The target was a DNA-binding transcriptional regulator of the HxlR family from Chitinophaga arvensicola.

Target sequence: MITESLPDNEACAGSLKNMLDALSVINGKWKLALILCLVQSSKRFNEIQQEIPGISSRILAKELKDLELNDFIKRHVYPTTPVSIVYEATAYSRTLKNVIGELSTWGGQHREKIKASMRKQS

Starting minibinder: GLSREEKEAFVFNIESGFVLALLLQADADDPDSPDGPGDPDFRALLGFSQRMYARGMRVAARTNDPDVARFMRENRDAIERYEEIVRRLS

Computed backbone of the complex, before any changes:
Amino acid sequence: MITESLPDNEACAGSLKNMLDALSVINGKWKLALILCLVQSSKRFNEIQQEIPGISSRILAKELKDLELNDFIKRHVYPTTPVSIVYEATAYSRTLKNVIGELSTWGGQHREKIKASMRKQS
Amino acid sequence: GLSREEKEAFVFNIESGFVLALLLQADADDPDSPDGPGDPDFRALLGFSQRMYARGMRVAARTNDPDVARFMRENRDAIERYEEIVRRLS
């Protein structure tokens, strides 16, 4: 039984690339906020502005285009009268939900570990 | 009680609000950052953080679901920290 492969440079390189992609989203605070907003529900442009009052139309359009190009969201065009455009978080973006959860879990464990080691310093 | 989907949304709202607040606190604590509490973009993002968090807290206030109650107990310190961060940044 082989549970783990030691010589797996490709898997390791892929993990680092995934981490860099995640950090690029987090470093762009608007990108993170928009992904979180759309993970809640699919929304039209003005509905996103209602959720994040203060974001300009120019910034929102630019950030949505960047997110679409990187497969974090999809833009849907529905054949209504007039045509309606709806933005949706992709399955790829929904994996960020799990990352947030894991970071929250790890951070709590780290804090409890630090609190325990500091308890002797009253 | 709450459905699995409702519980997942509850956790997502609380955690997402928290992550955004932590990022904003890091900017506010950096004396070299141009993105401090007076920045309109900072204010908008803090508002969104609070909006998500409030959605989760309203769910917690309206249910006696044991999974939600356990989440609130296990994360009491984090919840207190979030509220302190928002108070300082407001």

Every structure here was computed, and every binding outcome was inferred from those models rather than measured.

The first mutant carried asparagine in place of Ala44 and leucine in place of Phe48, both in the binder's second helix. Computed binding went down. In the starting design, Ala44 had rested against the target's Trp30 and Gly54, while Phe48 had covered its Ala33, Cys37, Glu51 and Ile52. The mutant could not be placed reliably on the target, and neither substitution could be blamed alone. The starting design remained the parent, the best design so far and the basis for further substitutions.

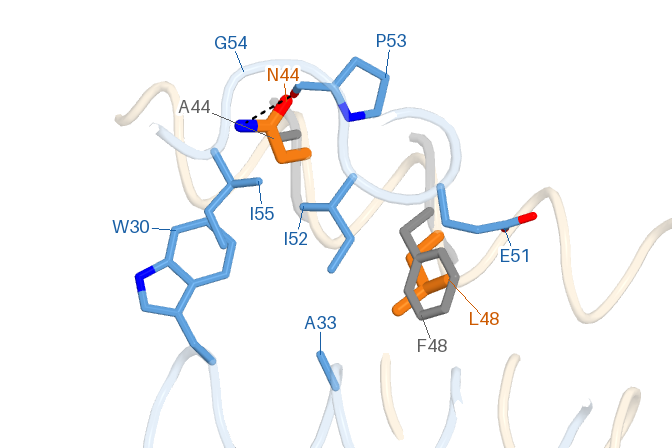
Asparagine in place of Ala44 and leucine in place of Phe48 (old side chains gray, new ones orange), near target Trp30, Ala33 and Ile52 (blue). In every panel, a dashed line is a polar contact in that particular model; some don't hold up in repeat predictions, and the text doesn't count them.

With serine in place of Glu15 and leucine in place of Ser16, in the first helix, the predicted effect was negative. The original residues had touched the target's Ile100 and Leu36, respectively. Leucine might seem a natural partner for Leu36, but no dependable complex emerged to show how either new residue sat.

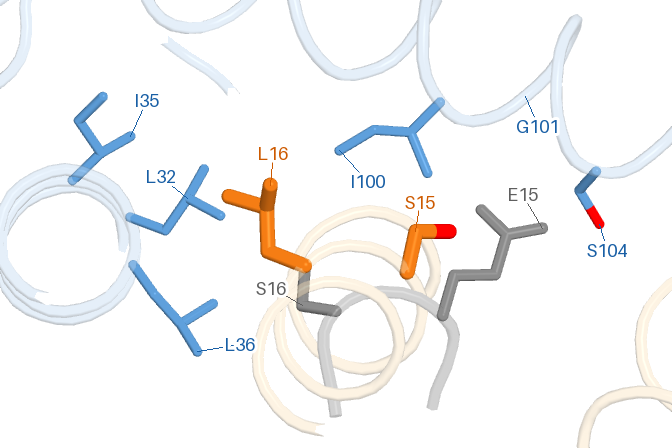
Serine in place of Glu15 and leucine in place of Ser16, near target Leu36, Ile100 and Ser104.

Tyrosine in place of Glu8, together with tryptophan in place of Ala44, lowered computed binding. Glu8, in the first helix, had only grazed the target's Lys97. An indole may have been too bulky for the alanine's site beside target Trp30, although the binding mode was uncertain and the tyrosine could also have contributed.

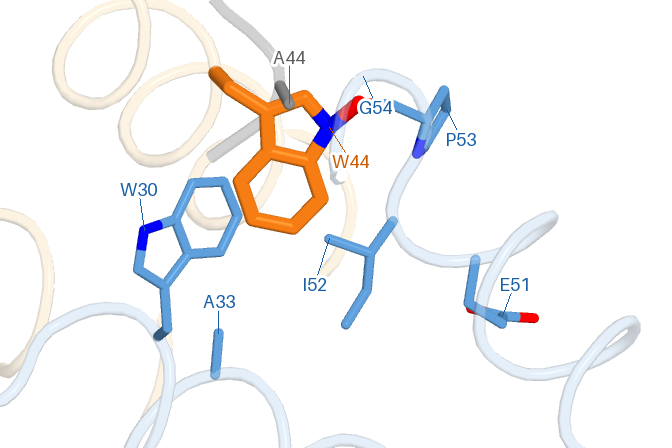
Tryptophan in place of Ala44, beside target Trp30, Ile52 and Gly54.

The next mutant had tryptophan in place of Asp27 and lysine in place of Phe48, and the predicted effect was negative. It removed the first-helix carboxylate that had paired with target Lys29 and put a charge where a ring had covered a largely nonpolar patch. Either could have been costly, but the modelled arrangement was too doubtful to interpret.

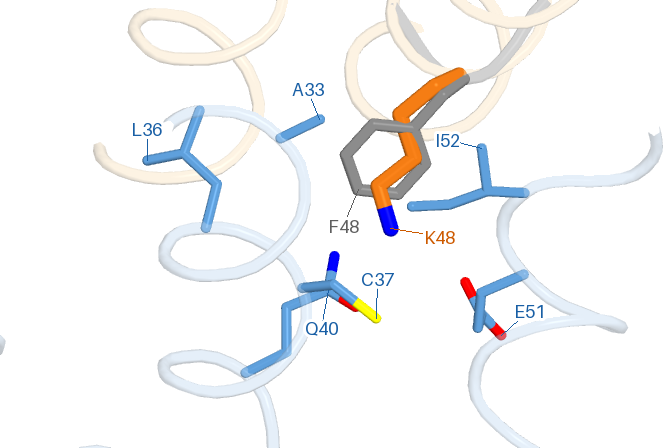
Lysine in place of Phe48, superimposed on the parent's pose near target Ala33, Cys37, Glu51 and Ile52.

Tryptophan in place of Val19, in the first helix, left computed binding about level. Valine had only brushed the target's Leu32 and Ile100, whereas the indole lay against its Ile26, Leu32 and Leu103. Meanwhile, binder Asn13 lost its hydrogen bond to target Gln40, and binder Leu20 parted from target Leu32 and Leu36. The new packing was apparently offset by these losses, and the parent was retained.

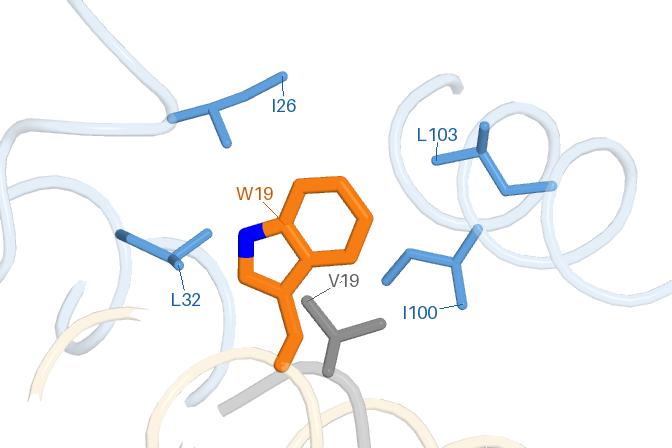
Tryptophan in place of Val19, among target Ile26, Leu32, Ile100 and Leu103.

With methionine in place of Ala78, in the third helix, computed binding went up sharply. Alanine had made no lasting contact with the target, and methionine just reached the target's Ser104, while binder Ala44 lost touch with target Gly54. These contacts did not explain so large a gain. The longer nonpolar side chain may have improved packing among the binder's own helices. This mutant became the parent.

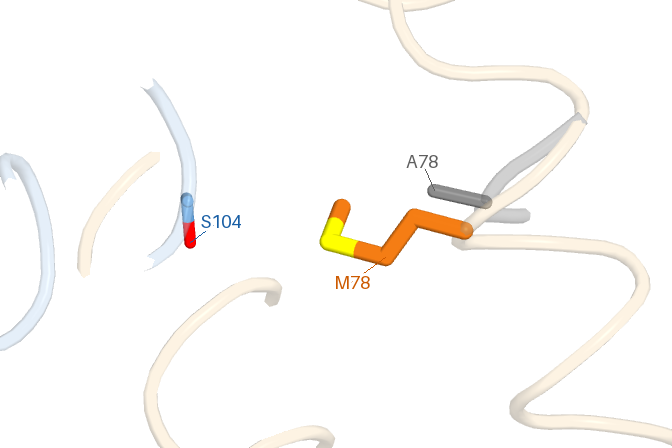
Methionine in place of Ala78, near target Ser104.

Glutamine in place of Glu15, combined with phenylalanine in place of Tyr53, had a positive predicted effect. Gln15 lay against target Ser104, as the glutamate had in this parent, and neither ring at position 53, in the second helix, engaged the target. Binder Ala44 regained its contact with target Gly54. Removing a charge or a hydroxyl can make burial less costly, but the contributions were not separated. Both substitutions were carried forward.

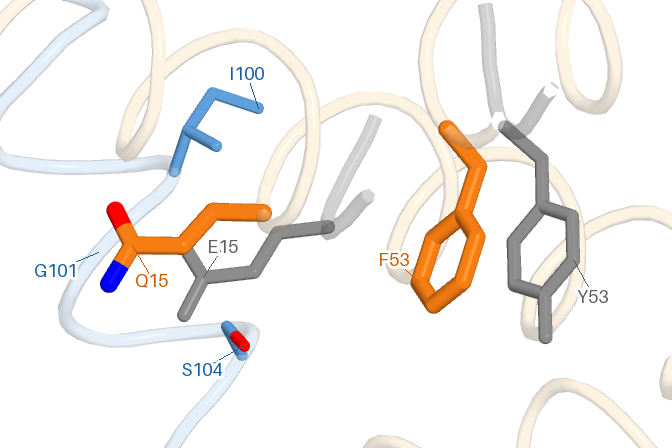
Glutamine in place of Glu15 and phenylalanine in place of Tyr53, with target Ile100, Gly101 and Ser104.

The first helix next received histidine in place of Asn13 and asparagine in place of Leu22. Computed binding went down steeply. Histidine preserved the hydrogen bond to target Gln40, and position 22 had no regular target partner before or after. Despite gains elsewhere, the binder's Phe12, Asp41 and Ala44 lost interactions with the target's Gln40, Lys29 and Trp30, respectively. The larger histidine may have shifted the interface, or asparagine, a poorer helix former than leucine, may have unsettled the binder.

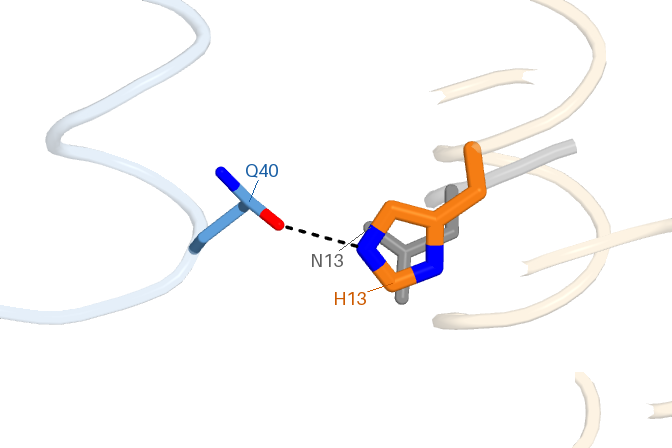
Histidine in place of Asn13, beside target Gln40.

For histidine in place of Arg81, in the third helix, the predicted effect was neutral. Arginine had lain against the target's Arg111, bringing like charges together. Histidine kept the contact without that repulsion, so relief of the charge alone seemed insufficient. The substitution was not kept.

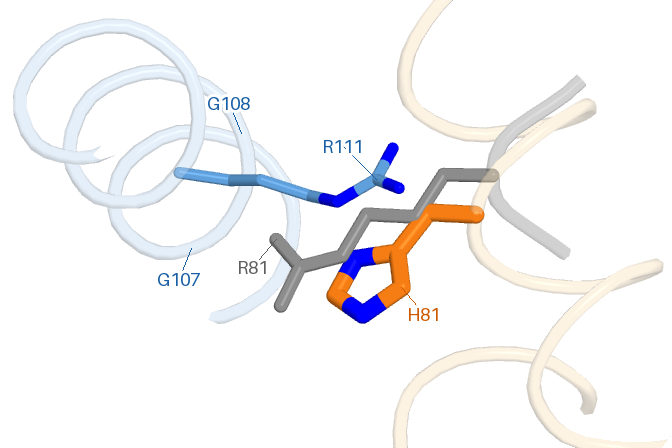
Histidine in place of Arg81, near target Gly107, Gly108 and Arg111.

Histidine in place of Arg51, in the second helix, made little difference to computed binding. Packing against target Glu51 gave way to a hydrogen bond with it. Binder Phe18 reached target Gly107, but binder Leu20 withdrew from target Leu32, Ala33 and Leu36. Gains and losses may have cancelled, and the parent stood.

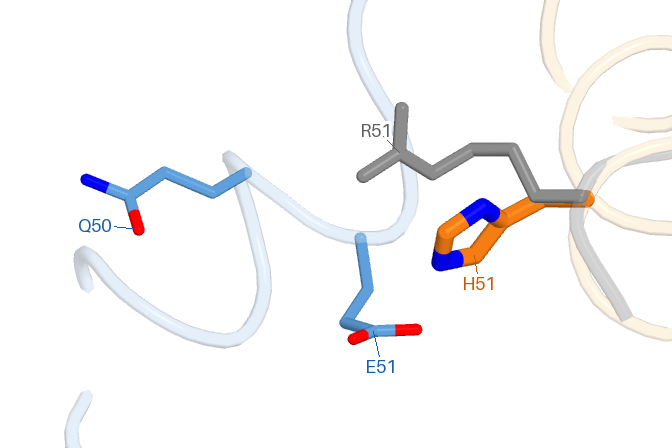
Histidine in place of Arg51, beside target Gln50 and Glu51.

With tyrosine in place of Asp35, in a binder loop, computed binding held steady. A salt bridge to target Lys29 was exchanged for packing against the same residue. Lysine offers both a charged tip and a hydrocarbon stem, which may explain why either partner served. The parent kept its aspartate.

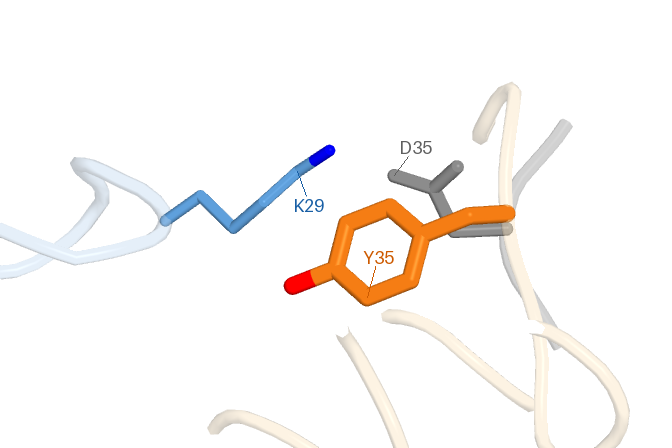
Tyrosine in place of Asp35, beside target Lys29.

Glutamate in place of Gln25 and threonine in place of Ala44 together raised computed binding. Threonine kept alanine's contacts with target Trp30 and Gly54 and also reached target Ile52, suggesting room for a small branched side chain. Position 25, in the first helix, had no persistent target contact in either model, and binder Asp35 lost its salt bridge to target Lys29. Although threonine offered the more visible explanation, the gain belonged to the pair, and both passed into the new parent.

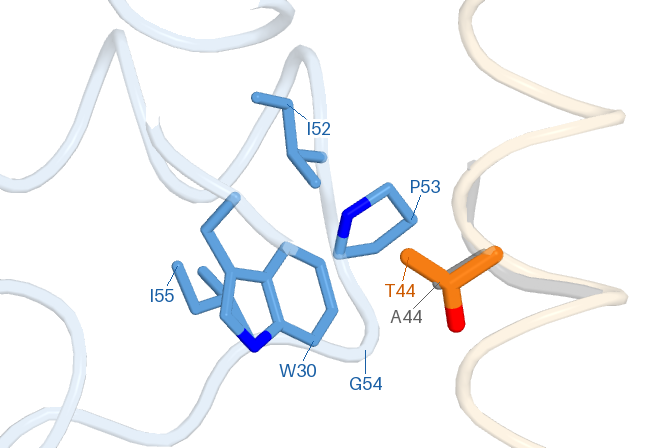
Threonine in place of Ala44, among target Trp30, Ile52 and Gly54.

A mutant with tyrosine in place of both Phe48 and Arg81 showed no clear change in computed binding. Tyr48 retained the phenylalanine's contacts and added a hydrogen bond to the backbone of target Cys37, while Tyr81 met target Arg111 without a like charge. Perhaps offsetting this, binder Leu20 left target Leu32 and Leu36, and binder Asp41 lost its salt bridge to target Lys29. Neither tyrosine was adopted.

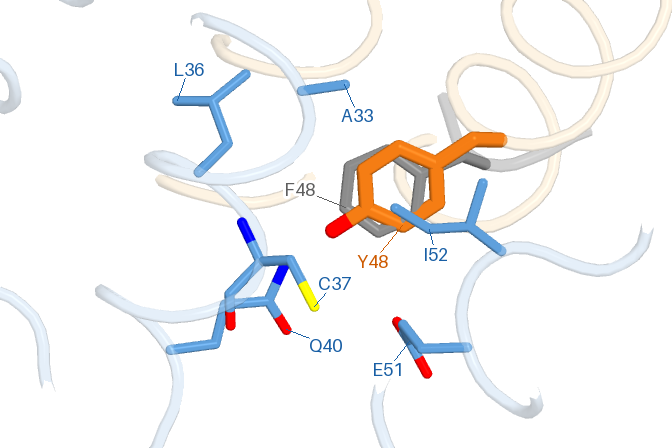
Tyrosine in place of Phe48, near target Ala33, Cys37, Glu51 and Ile52.

Arginine in place of Met52, in the second helix, had a negative predicted effect. It maintained methionine's contact with target Leu36 and formed a hydrogen bond to target Gln40. That glutamine, however, lost its hydrogen bond with binder Asn13 and its packing with binder Phe12 and Arg55. The arginine appeared to compete for a residue that was already well served.

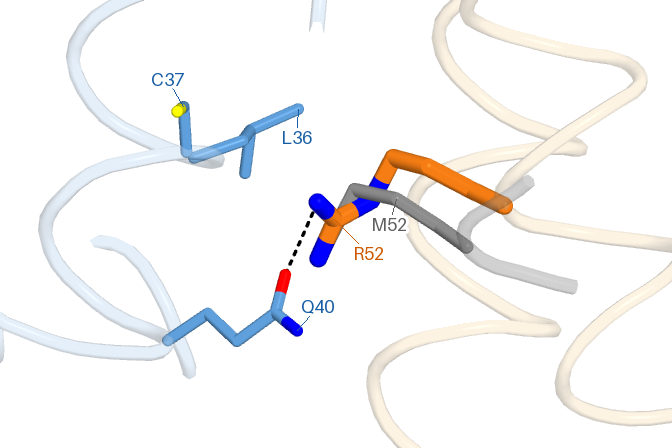
Arginine in place of Met52, near target Leu36, Cys37 and Gln40.

With glycine in place of Phe12 and histidine in place of Gln15, the predicted effect was strongly negative. The phenyl ring, in the first helix, had spanned the target's Leu36, Val39, Gln40 and Lys97, and glycine held none of them. His15 stayed against target Ser104 and reached target Gly101. Binder Val19 and Leu20 also lost packing, though new contacts formed at target Lys29 and Trp30. Exchanging a large ring for a flexible glycine was the likelier cause, but it was not tested alone.

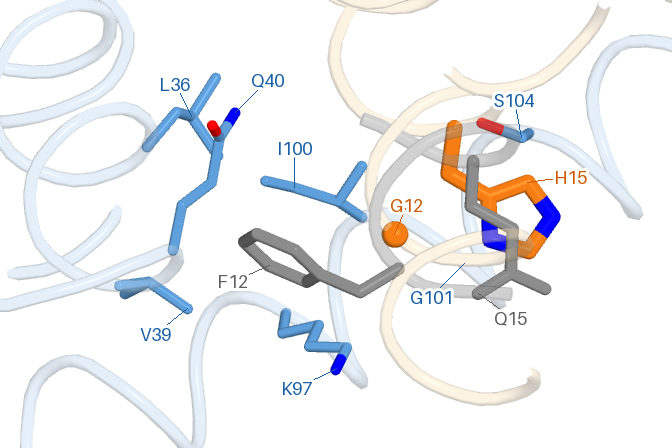
Glycine in place of Phe12 and histidine in place of Gln15, with target Leu36, Val39, Gln40, Lys97 and Ser104.

Leucine in place of Phe18, also in the first helix, sent computed binding down. Both side chains touched target Ser104, and binder Asp35 even recovered its salt bridge to target Lys29, so the contacts left the decline unexplained. The broader ring may simply have filled the space better.

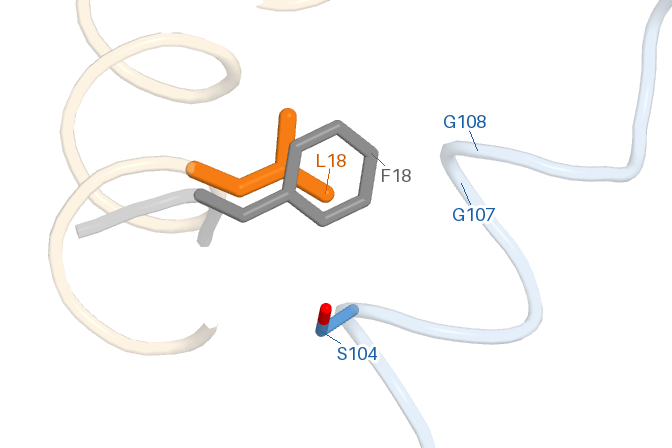
Leucine in place of Phe18, near target Ser104, Gly107 and Gly108.

When tryptophan was put in place of Phe48, computed binding went down. The indole covered the same target residues and donated a hydrogen bond to the backbone of target Ala33. Binder Leu20 lost target Leu32 and Leu36, but that had also happened in the neutral mutant containing Tyr48. More distinctive was the separation of binder Thr44 from target Ile52, which suggested that the larger ring crowded its neighbours.

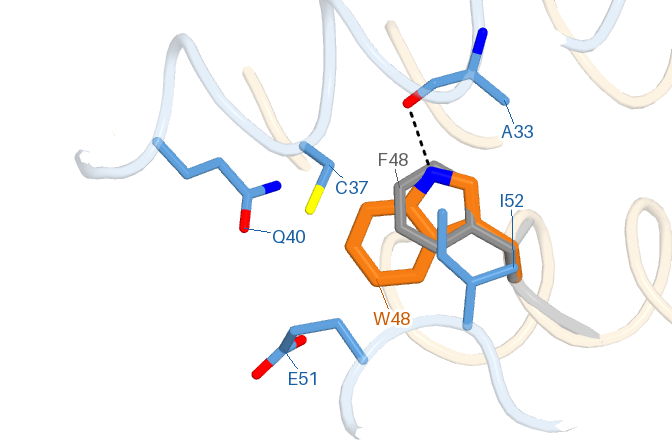
Tryptophan in place of Phe48, among target Ala33, Cys37, Glu51 and Ile52.

For glutamine in place of Arg81, the predicted effect was positive. Where arginine had set its charge beside target Arg111, the neutral amide formed hydrogen bonds with that residue and with the backbone of target Gly108, and fitted against the target's Gly108 and Glu112. Binder Phe18 also reached Gly108, and binder Leu22 settled against target Gly107 and Arg111. Since the mutants with histidine or tyrosine here had removed the charge without benefit, the gain probably came from glutamine's hydrogen bonding and closer fit. The substitution was kept.

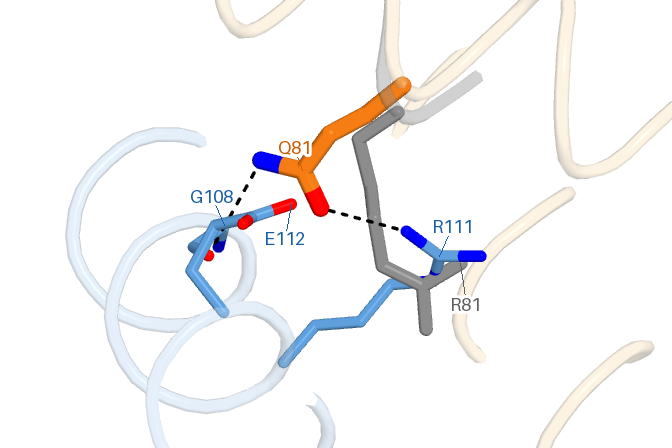
Glutamine in place of Arg81, beside target Gly108, Arg111 and Glu112.

This mutant was the best design overall, with a confidently modelled interface and computed binding far above that of the start. It had acquired Gln15, Glu25, Thr44, Phe53, Met78 and Gln81.

Final sequence: GLSREEKEAFVFNIQSGFVLALLLEADADDPDSPDGPGDPDFRTLLGFSQRMFARGMRVAARTNDPDVARFMRENRDMIEQYEEIVRRLS

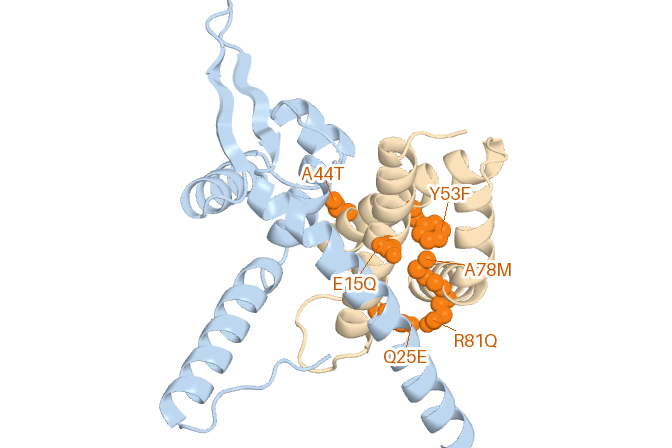
The final complex, with the target pale blue, the binder pale orange and the side chains that differ from the start as orange spheres.

The predictions favored a binder with a nonpolar centre and well-matched polar groups around it. On the first helix, Phe12, Ser16 and Leu20 gathered around target Leu36, Val19 covered target Ile100 and Leu103, and phenylalanine was preferred to leucine at position 18. On the second, the preferred residues were Phe48 over target Ala33, Cys37 and Ile52, a compact Thr44 beside target Trp30, and an uncharged Met52 against target Leu36. Methionine at binder position 78 brought a large predicted gain despite scant contact. Gln15 and Phe53 were supported only as a pair, as were Glu25 and Thr44.

Among the polar contacts, the final model matched target Gln40 with binder Asn13 and Arg55, target Glu51 with that same arginine, and target Lys29 with binder Asp41. Target Arg111 took a hydrogen bond with binder Gln81 and, in that model, salt bridges with binder Glu25 and Glu84. The predictions argued against tryptophan at binder position 48 and arginine at 52 and, on the weaker evidence of double mutants, against removing the rings at 12 and 48 or disturbing Asn13 and Leu22. They gave little reward for a new contact made at the expense of established ones.